The target was a carboxypeptidase regulatory-like domain-containing protein from Burkholderiaceae, or possibly one domain of it: MQYLRNVSRFAVAAALAAGLAAGATGAYAQSDGLPAARQQGDVTFVSGGVGQDESTAFQRNEPKWPLALRFTGKGGEFLADVHVRIVDGKGAEVLKTDARGPYMLVKVPPGRYTVQASYQGSDESRAVTVGAKGGAKAAFQWSAQ

The starting design was a 63-residue minibinder: SNHFAQYTPEFIELFEKNADDLDKFFEELLKFLREKAGDNPQHRREAKAMGDFLRDRVRRARQ

Backbone model:
């Protein structure tokens, strides 16, 4: 069984190295300084903001996007791995994804939405109205250890 | 690249010391991230998110 434990440890070490390289990445940033956008169904979104250049890019772009989300601890810590679910006014799920950092920008049509966010099993919910002008915001805070 | 990437060998060593107890590893990981953040306010804000991100990746790699 030593061989199997050694293979598992190698895989984890590789995941740590890759995660450290990827976790701060703005390396493939668009002209706006954001990470590459992702698509789920009809929803375009981008998430990140670990690293000063990337967090600055998110802050600069928040007014230009229909919906901007922030995920922080009570002391202002940046959080990641927040489980996000967005539901429209008819109760339909329009996005379900994990945040890669303290910021997420979401492109959805104007309307009413409920944003559900879960950090380490602690659930928060916010109702938001997305207008035609964009710039809707929802901020979530948790007691982070 | 980020501030914490320069300590990748130390993170791997920390995992190897705690490979049989992932909860202890994640506790020690966050402590180490905070130690290497030092007094830099930006790095202090980033430490928790980096720990969250790495924990998720390690758990996925163990599956």
């Amino acid at each position: 069984m030593q061989y199997l434990r050694n293979v598992s440890r190698f895989a984890v070490a590789a995941a740590l190295a890759a995660g450290l390289a990827a976790g701060a990445t703005g390396a493939y940033a668009q002209s706006d300084g954001l990470p590459a956008a992702r698509q789920q169904g009809d929803v375009t979104f981008v998430s990140g903001g670990v690293g000063q250049d990337e967090s600055t890019a998110f802050q600069r772009n928040e007014p230009k996007w229909p919906l901007a989300l922030r995920f922080t601890g009570k002391g202002g810590e940046f959080l990641a791995d927040v489980h996000v679910r967005i539901v429209d006014g008819k109760g339909a799920e329009v996005l379900k994804t994990d945040a890669r950092g303290p910021y997420m920008l979401v492109k959805v049509p104007p309307g009413r939405y409920t944003v559900q966010a879960s950090y380490q099993g602690s659930d928060e919910s916010r109702a938001v109205t997305v207008g035609a002008k964009g710039g809707a915001k929802a901020a979530f805070q948790w007691s982070a250890q | 690249s980020n501030h914490f990437a320069q300590y990748t060998p130390e993170f791997i060593e920390l995992f190897e010391k705690n490979a049989d107890d992932l909860d202890k590893f994640f506790e020690e990981l966050l402590k180490f991230l905070r130690e290497k953040a030092g007094d830099n306010p930006q790095h202090r804000r980033e430490a928790k998110a980096m720990g969250d991100f790495l924990r998720d990746r390690v758990r996925r790699a163990r599956q």

The site had two parts. A target helix, running roughly from Ser8 to Ala22, offered Arg9 and a nonpolar stripe of Val12, Leu16 and Leu20, and was touched by all three binder helices. Binder helix 3 also lay against a neighbouring target surface that included Val50 to Gln52, Glu77 to Asp81, and Tyr119.

All structures and effects on binding were computed, not measured, and reflect how a structure prediction model judged the interface. Each mutant was made from, and compared with, the best design so far, called the reference.

## Mutant 1: F25V

F25V was predicted to be strongly deleterious. In binder helix 2, Phe25 had rested against target Leu16, whereas the mutant could not be placed on the target with confidence. Valine was probably too short to reach the leucine, and may also have supported the binder's fold less well.

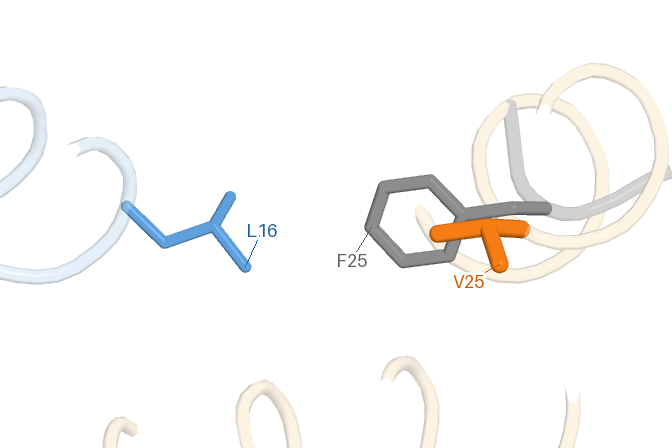
F25V laid onto the reference pose, with the old side chain in gray, the new one in orange and target Leu16 in blue. Only one of the repeated predictions is pictured each time, with dashes for its possible hydrogen bonds; some don't hold up in repeat predictions, and the text doesn't count them.

## Mutant 2: R55H

The R55H mutant scored far below the reference. Arg55, in binder helix 3, had only grazed target Gln120, yet histidine left no reliable model of the complex. So slight a contact did not explain so large a loss.

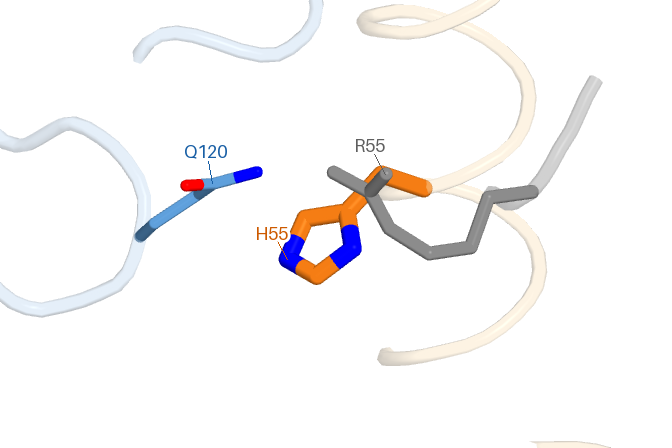
R55H superimposed on the reference pose, beside target Gln120.

## Mutant 3: A19I

A19I gave a much poorer predicted binder. Ala19 had sat in a binder loop against target Arg9, and with isoleucine the binding arrangement became uncertain. The larger, branched side chain may have crowded the arginine or strained the loop.

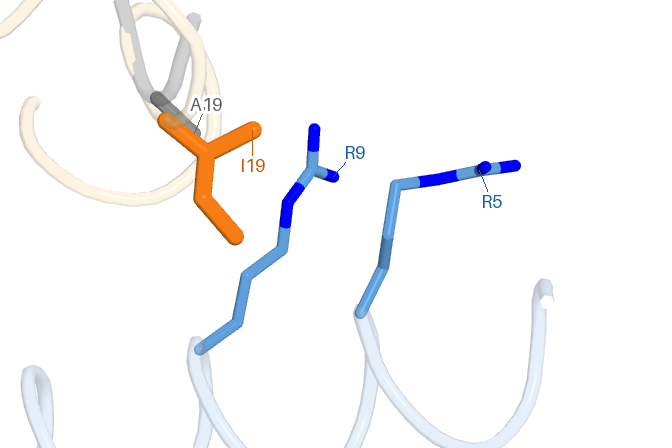
A19I laid onto the reference pose, with target Arg5 and Arg9.

## Mutant 4: E16T

The predicted effect of E16T was strongly negative. Glu16 of binder helix 1 had made only marginal contact with target Arg9, and the mutant had no dependable placement. The contacts offered little explanation, although threonine generally suits a helix less well than glutamate.

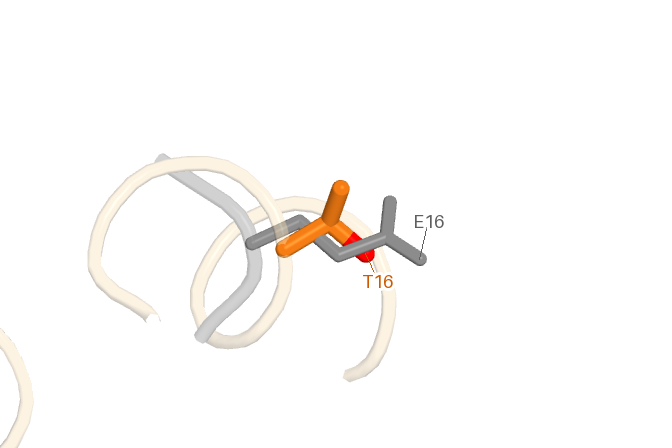
E16T on the reference pose, with no target residue near enough to be drawn.

## Mutant 5: R45M

R45M was predicted to weaken binding greatly. Arg45, in binder helix 3, had leaned on target Phe78, and their backbones had been hydrogen-bonded. No convincing complex emerged for the mutant. Since methionine could in principle make the same backbone bond, the loss more likely involved arginine's charge or reach.

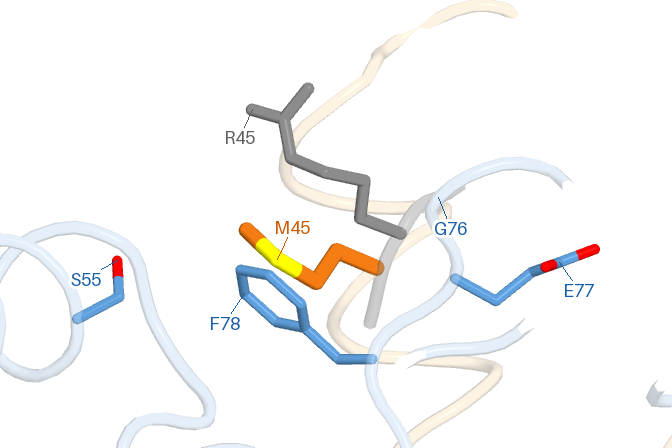
R45M overlaid on the reference pose, among target Ser55, Gly76, Glu77 and Phe78.

## Mutant 6: R62L

R62L scored above the starting design, and this mutant became the reference. Near the end of binder helix 3, both arginine and leucine touched target Val12, although binder Ala61 lost its contact with that valine after the change. Leucine plausibly suited this nonpolar spot better because it covered the valine without bringing a charge along.

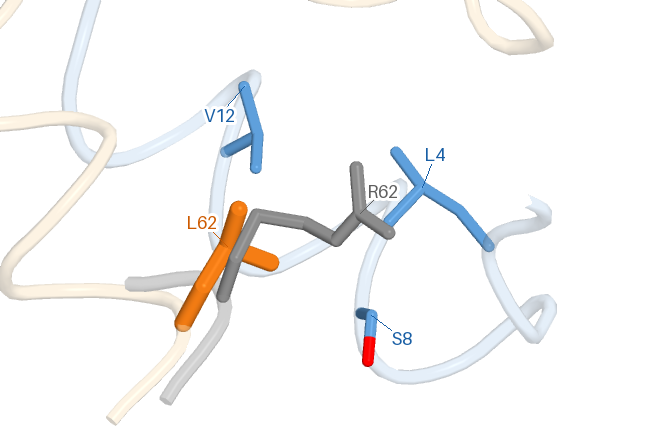
R62L with target Leu4, Ser8 and Val12.

## Mutant 7: D20I

D20I was predicted to be neutral and was not kept. Asp20, in a binder loop, had formed a salt bridge with target Arg9, while isoleucine found no consistent partner. The bridge apparently contributed little, as is common for charge pairs that compete with water.

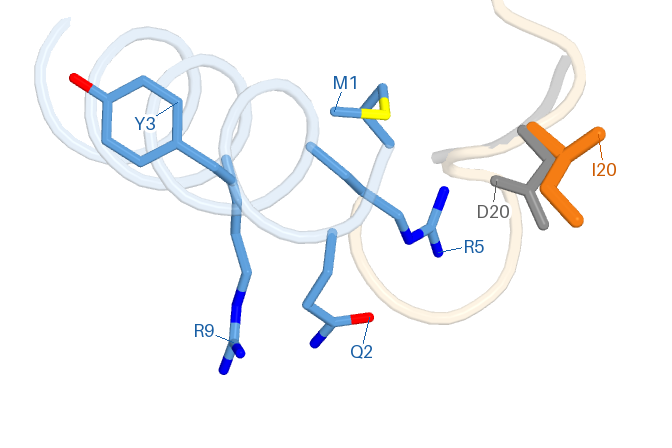
D20I with target Met1, Gln2, Tyr3, Arg5 and Arg9.

## Mutant 8: E46D

With E46D, the design became a far poorer predicted binder. Glu46 of binder helix 3 had fitted against target Val50, Gly51 and Phe78 and hydrogen-bonded to the backbone of target Gly51 and Gln52. The mutant could not be positioned reliably. Aspartate kept the charge but was one methylene shorter, which suggested that the carboxylate needed glutamate's full length to reach the target backbone.

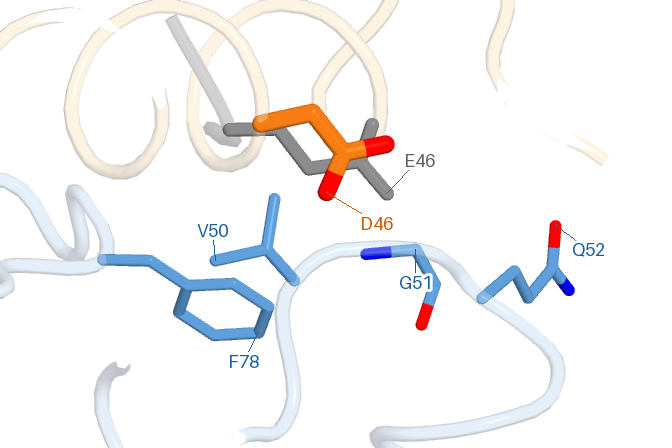
E46D laid onto the reference pose, with target Val50, Gly51, Gln52 and Phe78.

## Mutant 9: D56A

D56A was predicted to strengthen binding greatly, and it joined R62L in the reference. Asp56, in binder helix 3, had pressed against target Asp81, placing negative charges side by side. Alanine kept the contact without the charge, so relief of repulsion was the likely cause. The gain came even though binder Arg60 lost its salt bridge with target Asp98.

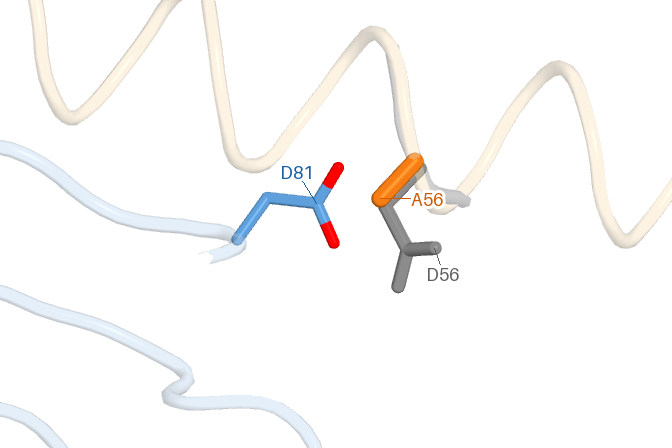
D56A next to target Asp81.

## Mutant 10: F53Y

F53Y scored about level with the reference and was set aside. At this position in binder helix 3, either ring lay against target Gly19 and Arg100, and the added hydroxyl found no new partner. Elsewhere, binder Ala19 gained contact with target Arg9, while binder Glu46 stopped packing against target Gly51.

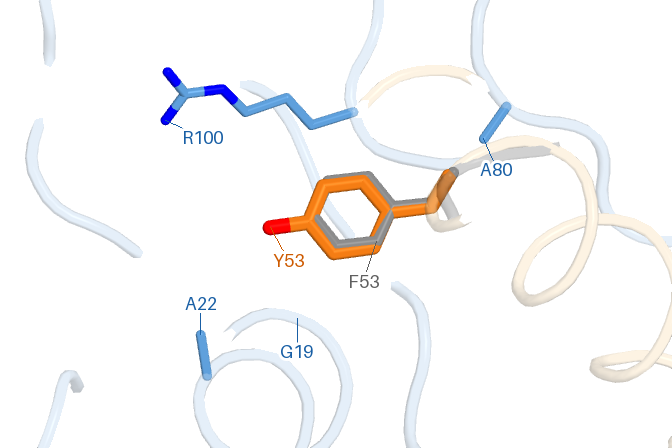
F53Y with target Gly19, Ala22, Ala80 and Arg100.

## Mutant 11: V58I

The predicted effect of V58I was negligible, so valine stayed. Val58 of binder helix 3 had touched target Val12 and Leu16, but isoleucine met only Val12. Binder Ile12, Phe15 and Ala61 lost contact with target Ala13, Leu16 and Ala11, respectively, and binder Ala19 picked up target Arg9. The extra bulk seemed to rearrange the packing without improving it.

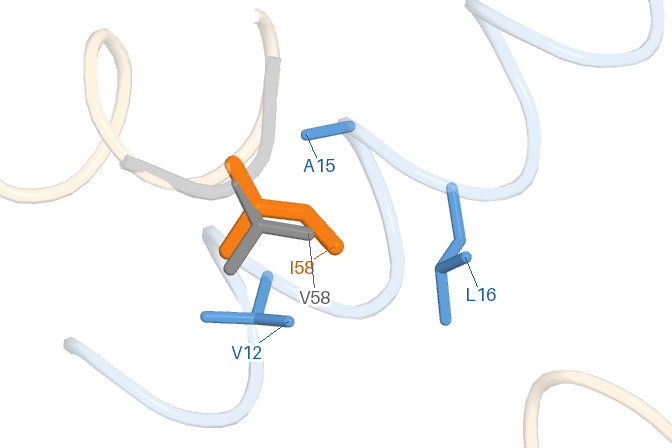
V58I with target Val12, Ala15 and Leu16.

## Mutant 12: V58Q

V58Q made neither a better nor a poorer predicted binder and was not carried forward. Glutamine also kept target Val12 and let go of Leu16. Along binder helix 1, Ala5 moved from target Leu20 to Ala21, binder Thr8 lost target Ala17 and Leu20, and binder Phe11 and Phe15 gained target Leu16 and Ala13, respectively. These adjustments may have helped the interface tolerate a polar side chain here.

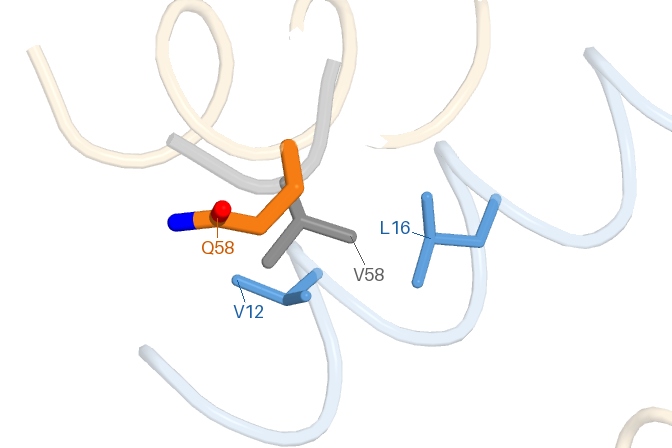
V58Q with target Val12 and Leu16.

## Mutant 13: A49M

A49M had a large negative predicted effect. Ala49, in binder helix 3, had nestled against target Phe78 and Leu79, with a backbone hydrogen bond to Phe78. Methionine preserved these interactions and also reached target Val50 and Pro102. However, binder Gln42 parted from target Gln52, and binder Glu46 lost its packing and hydrogen bond with target Gly51. The long side chain probably displaced neighbouring interactions that were worth more than those it added.

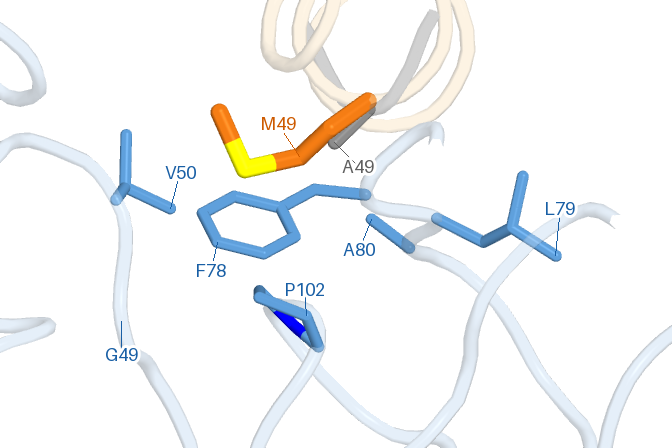
A49M among target Gly49, Val50, Phe78, Leu79, Ala80 and Pro102.

## Mutant 14: F53L

F53L was predicted to be beneficial and entered the reference alongside R62L and D56A. Binder Phe53 had touched target Gly19 and Arg100; leucine kept Arg100 and exchanged Gly19 for target Val50 and Ala80. Binder Arg34 gained a salt bridge with target Glu77, which binder Lys48 now touched as well. Meanwhile, binder Phe15 lost target Leu16, and binder Arg57 lost a hydrogen bond to the backbone of target Ala15. A compact aliphatic side chain apparently fitted here better than either aromatic ring.

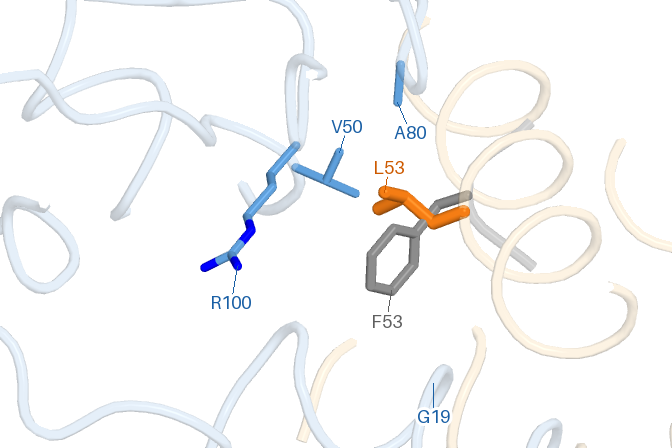
F53L with target Gly19, Val50, Ala80 and Arg100.

## Mutant 15: A5E

A5E left predicted binding essentially unchanged and was not retained. Ala5, in binder helix 1, had contacted target Leu20, and glutamate touched both Leu20 and Ala21. Its methylene groups may have stood in for alanine's methyl while the charge faced water.

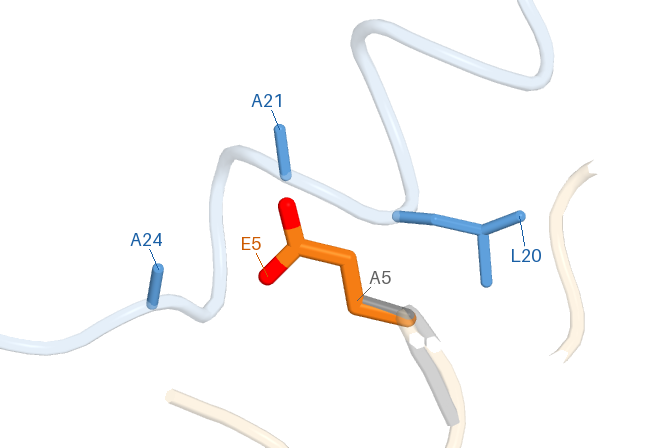
A5E with target Leu20, Ala21 and Ala24.

## Mutant 16: D20N

The D20N mutant scored on a par with the reference, which stayed in place. By this stage, Asp20 in the binder loop had no persistent target contact, whereas asparagine hydrogen-bonded to target Arg5. Taken with D20I, this suggested that the position had little influence on the interface.

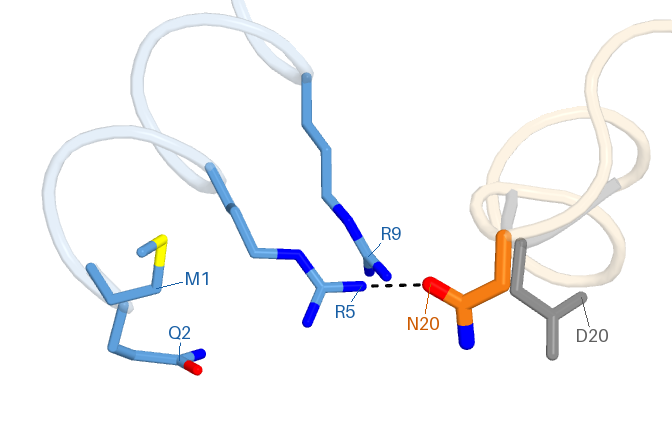
D20N with target Met1, Gln2, Arg5 and Arg9.

## What the predictions favored

The best design combined D56A, F53L and R62L, and this F53L/D56A/R62L mutant was a far better predicted binder than the start, with a confidently modelled interface: SNHFAQYTPEFIELFEKNADDLDKFFEELLKFLREKAGDNPQHRREAKAMGDLLRARVRRALQ

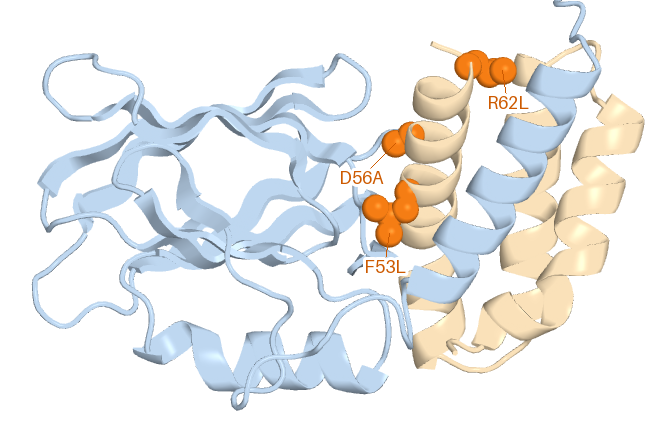
The whole final complex, with the target in pale blue, the binder in pale orange and side chains that differ from the start as orange spheres.

The predictions favored a close fit between binder helix 3 and the target surface around Val50 and Phe78. On the binder, this meant arginine over methionine at 45, glutamate at 46 to reach the target backbone, a small alanine at 49, and leucine over an aromatic ring at 53. Opposite target Asp81, binder position 56 did best with uncharged alanine. Binder Asp52 hydrogen-bonded to target Ala80 and Tyr119, but its importance was not tested.

Along the target helix, the predictions favored nonpolar cover, with binder Phe25 on target Leu16 and binder Leu62 on target Val12. Binder positions 5, 20 and 58 tolerated the substitutions tried. Binder Glu16, Ala19 and Arg55 were best left alone, although each was changed only once, in the starting design, and the reasons remained uncertain.

The features to avoid in a binder, according to these predictions, were a negative charge beside target Asp81, arginine against target Val12, shortened side chains at 25 or 46, and added bulk at 49.